The target is TsaE from Mycoplasmatota, a protein that helps make the tRNA modification threonylcarbamoyladenosine. The site combines an aromatic loop, a neighbouring strand and a helix rich in acidic residues.

Target sequence: MILNKEFKTSSLEELNIVADYVLENLTKSKVILLNGELGAGKTALIKKIAFKLGIKETITSPTFGYMKQYNGLIHMDAYNLSGSIEEFEDYKEDNDILAIEWSNNVDIFYNNYVYIEALIDIYENHIFKVKVVK

Starting minibinder, 72 residues in three helices: PPPTEEERRRIEEQAARGRRLAARVAAQAKGDNAPDILREAELIPRILARMHERGNLDKAQQFLDNVERKLN

Structure prediction before any mutation:
């Protein structure tokens, strides 16, 4: 079953609506795949999700090792990565959300997930196209 | 199967390099970002060990090269 919904946000505060929708529609895998151009809002959305999970640490994209691990959240940035990611997935437990920025760069074999495309329109609004694959 | 003598040598070299690169990443831990940088540094040898356990020595090499590129 596939659900599609599009959100248009004009401020970072409006990301709360997108984050709530994503969390309400998490699939069994708890995998969130995020793609879109640099600066389109992928990391900002992950920050809102982390806040709603009660994570108190400052969330930034991984810089050196592709992955950061928090209580209940694994955050990957696959911008410079290719191929399989099984060595990173080994750290995912059933209760962990796995959020992967630039997920189209790597091999993903989950059959259920939330897929997000982040875009910037000509008026600098951030658009989030959310596909839920159950 | 167990690694060959050549594979063991590559693993040892890569593990030593991983520890040196993790220390270099940890040395970047200054200011408000320090806890996040230390978190990344801690994971480098752990991820590398998983690659070695799976026998993925070429992947381990690419991982180390990419960490070093980000430091430079």
């Amino acid at each position: 079953m596939i659900l599609n919904k599009e959100f248009k946000t004009s401020s970072l505060e409006e990301l709360n609506i997108v984050a709530d929708y994503v969390l309400e529609n998490l699939t069994k895998s708890k995998v969130i795949l995020l793609n879109g151009e640099l600066g389109a809002g992928k990391t900002a959305l992950i920050k809102k999700i982390a806040f709603k999970l009660g994570i108190k640490e400052t969330i930034t994209s991984p810089t050196f090792g592709y992955m950061k691990q928090y209580n209940g959240l694994i955050h990957m940035d696959a911008y410079n990565l290719s191929g399989s990611i099984e060595e990173f997935e080994d750290y995912k437990e059933d209760n962990d959300i796995l959020a992967i920025e630039w997920s189209n760069n790597v091999d993903i074999f989950y059959n259920n997930y939330v897929y997000i495309e982040a875009l910037i329109d000509i008026y600098e609004n951030h658009i989030f196209k959310v596909k839920v694959v159950k | 199967p167990p690694p060959t003598e050549e594979e063991r040598r590559r693993i040892e070299e890569q593990a030593a390099r991983g520890r040196r690169l993790a220390a270099r990443v940890a040395a970047q831990a200054k200011g408000d970002n320090a806890p996040d940088i230390l978190r990344e540094a801690e994971l480098i040898p752990r991820i590398l060990a998983r690659m070695h356990e799976r026998g993925n020595l070429d992947k381990a090499q690419q991982f180390l090269d990419n960490v070093e590129r980000k430091l430079n």

Binder helix 2 runs from the target's loop and strand, around F64 and K68, to the helix carrying E86, E87, F88, D90 and Y91. Binder helix 3 lies against target F64, G65 and Y66, while helix 1 touches F64. All structures and changes in binding described here come from computation, not measurement. Each mutant is made from the current lead, the best design so far, and compared with it. Mutations are always in the binder.

What happens when E12A is paired with K59Q? The pair is predicted to diminish binding, so the starting design stays. Binder E12, in helix 1, has no lasting contact, but K59 in helix 3 hydrogen-bonds to target S84 and forms a salt bridge with target E87. Glutamine lacks the charge for that bridge, though the mutant cannot be placed reliably and the cause remains open.

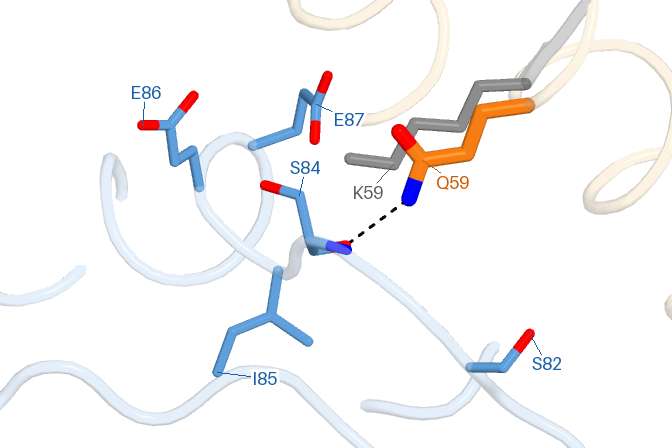
K59Q near target S82, S84 and E87, with the old side chain gray, the new one orange and target residues blue. The close-ups each come from a single predicted structure, whose polar contacts are dashed; the text follows the consensus of the predictions, so the two can differ.

How do H52L and F63L fare? They are predicted to boost binding, and both enter the current lead. Position 52, in helix 2, has no settled contact either way. In helix 3, leucine 63 keeps phenylalanine's packing against target G65 and Y66 but gives up F88. Nearby, binder Q62 gains a hydrogen bond to the backbone of target N80, while binder N66 loses one to target Y66. The smaller side chain may fit the loop better, although its effect is not isolated.

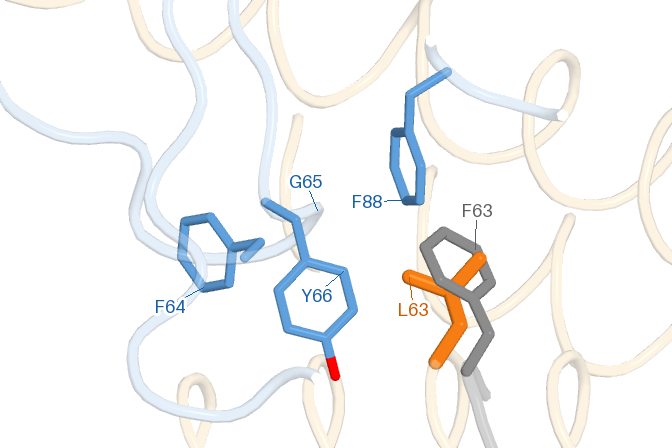
F63L beside target F64, G65, Y66 and F88.

What do R9A, K59M and L63F do together? They are predicted to diminish binding and are dropped. Position 9, in helix 1, stays out of the interface. Methionine 59 rests against target S84 without lysine's hydrogen bonds or its bridge to target E87. Phenylalanine 63 regains target F88, but the bond from binder Q62 to target N80 disappears. Either interface mutation could be responsible.

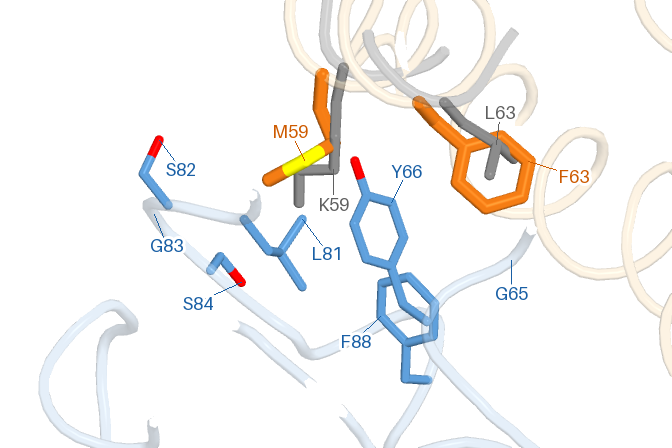
K59M and L63F with target G65, Y66, S84 and F88.

What about Q28R, R46K and M51A? This mutant is predicted to boost binding and becomes the current lead. Arginine 28, in helix 1, finds no regular partner. In helix 2, lysine 46 preserves a backbone hydrogen bond to target Y91 and also packs against it, while alanine 51 keeps contact with target E87 but leaves F88. Binder K59 loses its salt bridge, yet it and binder Q62 gain hydrogen bonds to the backbone of target S82. Removing methionine's bulk may let the helices settle differently.

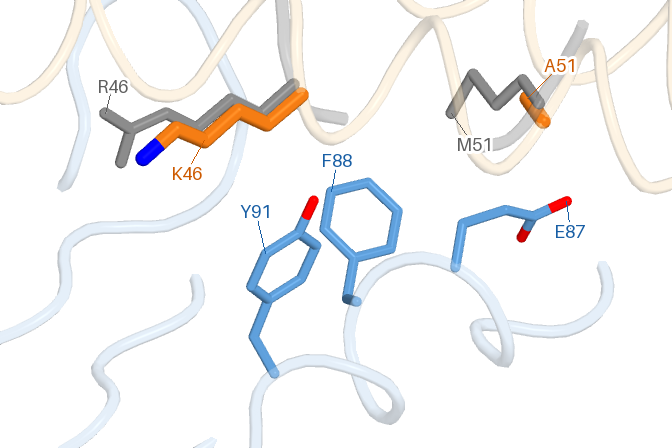
M51A and R46K near target E87, F88 and Y91.

How does the current lead respond to I47A, R54K and Q62S? They are predicted to diminish binding sharply and are discarded, with no dependable model of the complex. In the current lead, binder I47 sits among target M67, E87, F88 and Y91, binder R54 bridges to target E86 and D90, and binder Q62 reaches target L81 and S82. Alanine probably leaves a hydrophobic gap, but all three mutations shorten a contacting side chain.

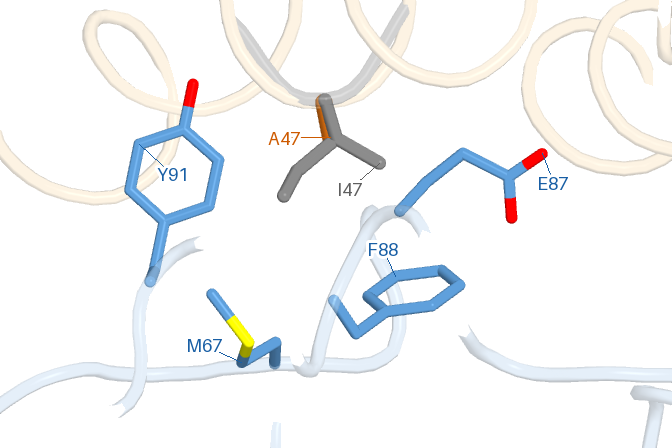
I47A overlaid on the earlier design's pose, with target M67, E87, F88 and Y91.

What follows from K46V with N66Y? The pair is predicted to diminish binding greatly and is not kept. Before mutation, binder K46 lies against target Y91, and binder N66 in helix 3 hydrogen-bonds to the backbone of target F64. Valine is less suited to helices, and tyrosine may crowd the loop, but without a trustworthy pose these are conjectures.

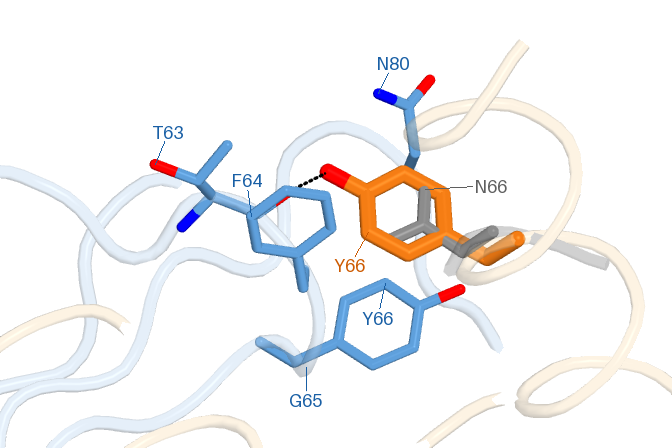
Binder N66Y beside target T63, F64, Y66 and N80.

And if the mutations are K46R, A51L and N66H? Together they are predicted to diminish binding substantially, so the current lead stands. Arginine 46 and leucine 51 retain their predecessors' partners. Histidine 66 packs against target Y66 and N80 but loses the bond to the target F64 backbone, and binder R54 loses its bridge to target E86. The ring may be unable to reproduce asparagine's bonding geometry.

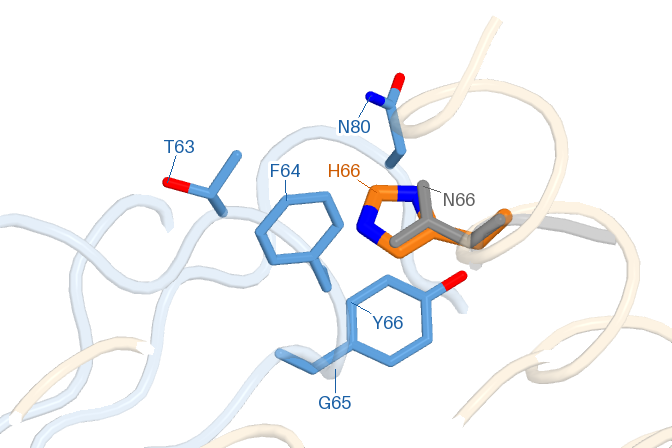
N66H with target F64, G65, Y66 and N80.

What is the effect of E40Q and K70Q? They are predicted to diminish binding strongly and are set aside. Binder E40, in helix 2, hydrogen-bonds to the backbone of target T63, F64 and G65. Glutamine loses the G65 bond and the packing against target P62. Glutamine 70, in helix 3, still touches target F64 and adds T63. A carboxylate accepts hydrogen bonds through both oxygens, so it plausibly suits this stretch of backbone better than an amide does.

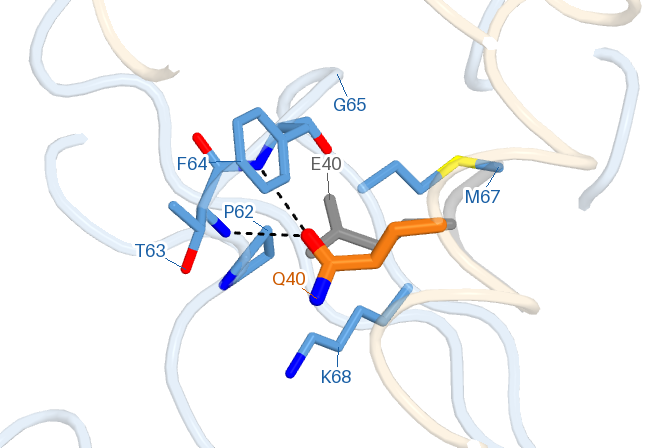
E40Q against target P62, T63, F64, G65 and K68.

How do I47F and K70T compare with the current lead? They are predicted to diminish binding by a wide margin, and neither is retained. No reliable placement emerges. Phenylalanine may be too large for isoleucine's space beside target M67, F88 and Y91, while threonine may fall short of target F64, which binder K70 touches.

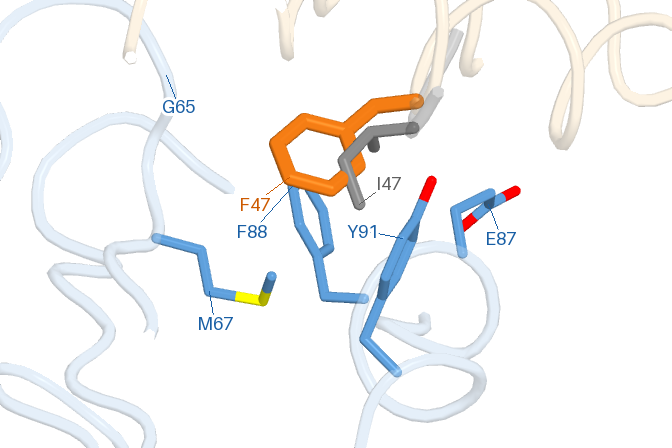
I47F among target M67, E87, F88 and Y91.

What comes of combining E40K and N66W? The combination is predicted to diminish binding severely and is rejected. The mutant's position on the target is uncertain. Lysine cannot accept the backbone hydrogen bonds that glutamate does, and tryptophan replaces a small amide with a large ring, so both could disturb the hold on the loop around target F64.

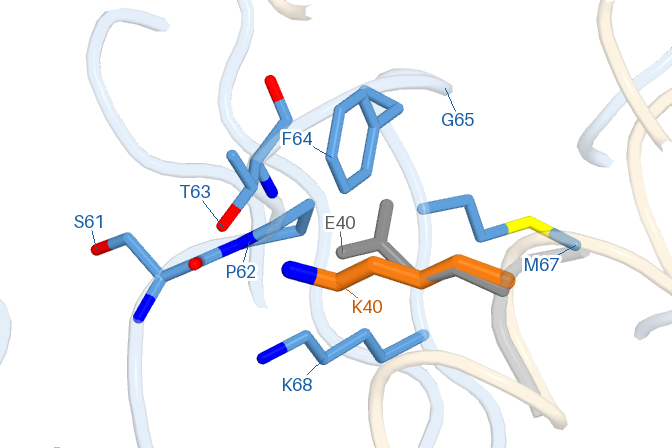
E40K superimposed on the earlier design's pose, near target T63, F64, G65 and K68.

Where do I44L and R54N take the design? They are predicted to diminish binding greatly, leaving the current lead unchanged. Both sit in helix 2. Isoleucine 44 only grazes target F64 and G65, and leucine makes no consistent contact. Asparagine 54 hydrogen-bonds to target E86 and E87, but arginine's salt bridges to target E86 and D90 are gone. Neutral hydrogen bonds may be a poor substitute for positive charge beside this acidic helix.

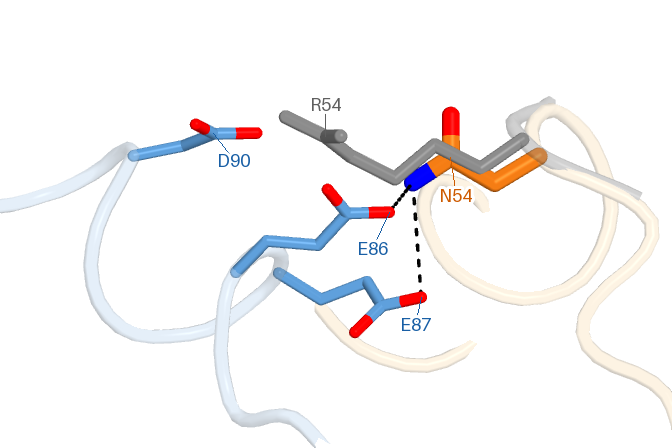
R54N facing target E86, E87 and D90.

What happens with D36K, E40M and K59L? This set is predicted to diminish binding sharply and is dropped, with no convincing bound arrangement. Binder D36, in helix 2, forms a salt bridge with target K68, which lysine would probably repel. Methionine 40 lacks the carboxylate that holds the target loop, and leucine 59 cannot make lysine's bonds to the backbone of target S82 and S84. Their separate costs are unknown.

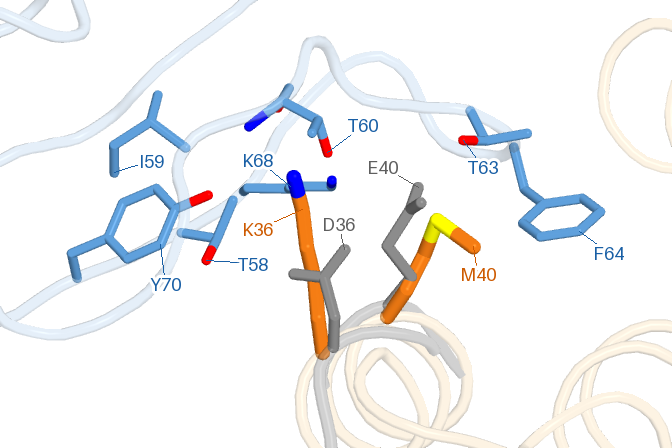
E40M and D36K laid onto the earlier design's pose, with target T60, T63, F64 and K68.

How does a mutant carrying R39A, K46R and L63F fare? These mutations are predicted to diminish binding considerably, and none is adopted. Alanine 39 removes helix 2's salt bridge to target E57, while arginine 46 keeps the contacts with target Y91. Phenylalanine 63 again reaches target F88, and again binder Q62 loses hydrogen bonding, here to target Y66 and S82. The repetition suggests that the ring gains its contact at a neighbour's expense.

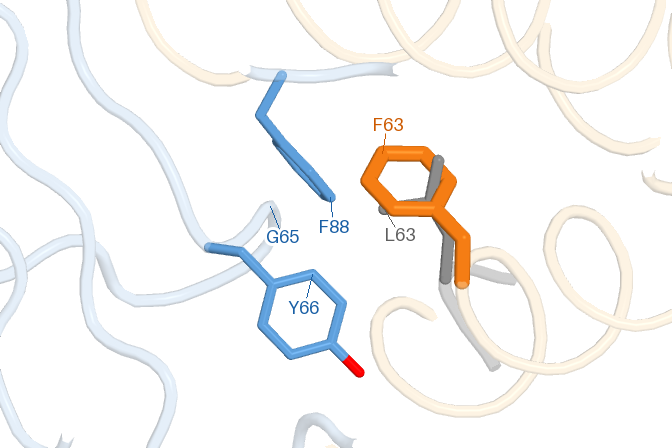
L63F next to target G65, Y66 and F88.

What if helix 3 takes N66L and V67L? The pair is predicted to diminish binding heavily and is not carried forward. Leucine 67 touches target F64 just as valine does. Leucine 66 meets target N80, abandoning asparagine's packing against target Y66 and its bond to the target F64 backbone. A nonpolar side chain cannot supply that bond, which may contribute to the result.

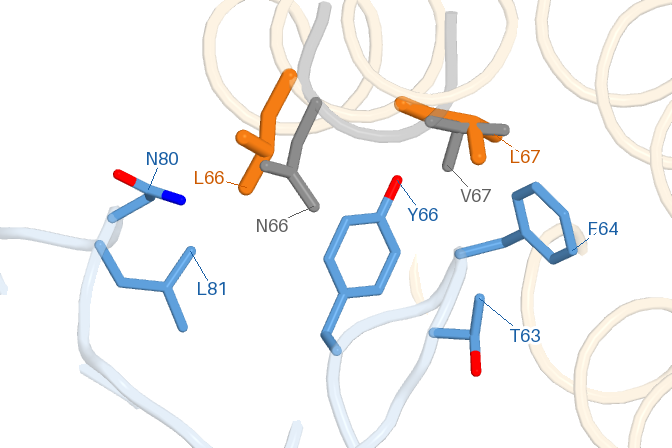
N66L and V67L near target F64, Y66 and N80.

What do V25G, D36R and R50Q bring? They are predicted to diminish binding steeply, so the current lead remains. The complex cannot be modelled with confidence, leaving only the old contacts as clues. Glycine removes helix 1's valine packing against target F64, arginine 36 puts a like charge near target K68, and glutamine 50 cannot keep helix 2's arginine bridge from that position to target D90.

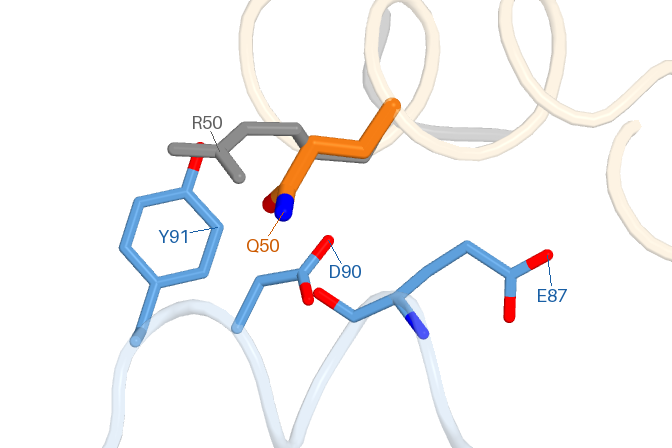
R50Q overlaid on the earlier design's pose, beside target E87, D90 and Y91.

What is the result of A23E with K59V? The pair is predicted to boost binding and joins the current lead. Position 23, in helix 1, has no stable contact before or after. Valine 59 merely brushes target S84, E87 and F88, giving up lysine's hydrogen bonds. Binder L43 gains packing against target Y91, while binder R54 loses its bridge to target E86. These contacts do not readily explain the improvement.

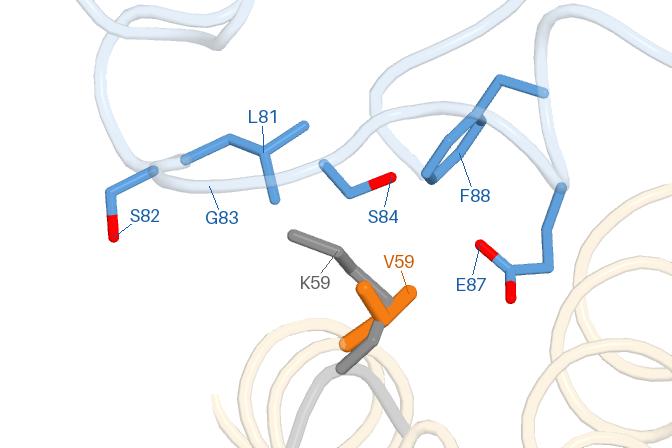
K59V with target S82, S84, E87 and F88.

This last mutant is the best design overall, carrying A23E, Q28R, R46K, M51A, H52L, K59V and F63L. It is predicted to bind far better than the start, and its interface is modelled with confidence.

Final sequence: PPPTEEERRRIEEQAARGRRLAERVAARAKGDNAPDILREAELIPKILARALERGNLDVAQQLLDNVERKLN

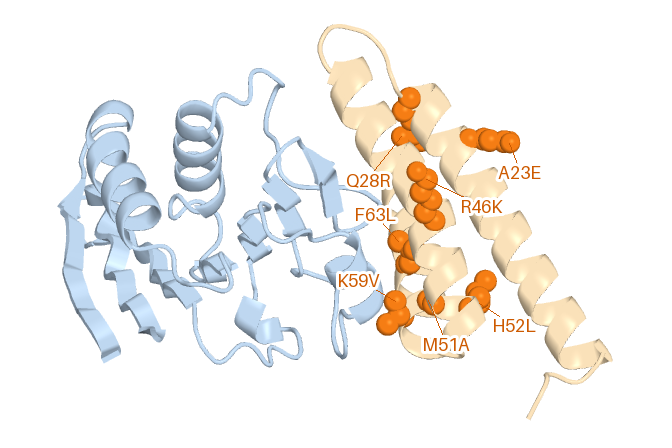
The whole final complex, with the target pale blue, the binder pale orange and side chains that differ from the start as orange spheres.

Because every mutant combines mutations, the preferences of individual positions are inferences. At the target's T63 to Y66 loop, the predictions favor a binder with glutamate at 40 and a compact asparagine at 66 to bond with the backbone, and leucine over phenylalanine at 63. Binder V25, V67, K70 and L71 supply packing around target F64, and binder Q62 reaches target L81 and S82. Near target M67, F88 and Y91, medium-sized aliphatic side chains fit the models, as in binder L43 and I47, with a small alanine nearby at 51.

The predictions also favor complementary charges: binder D36 against target K68, binder R39 against target E57, and binder R50 and R54 against the acidic helix around target D90. Binder position 59 can do without charge, although of its replacements only valine appears in an improved mutant. The changes to avoid, on this computed evidence, are removing the carboxylate at 40, enlarging 66, putting alanine or phenylalanine at 47, reversing the charge at 36 and replacing the interface arginines.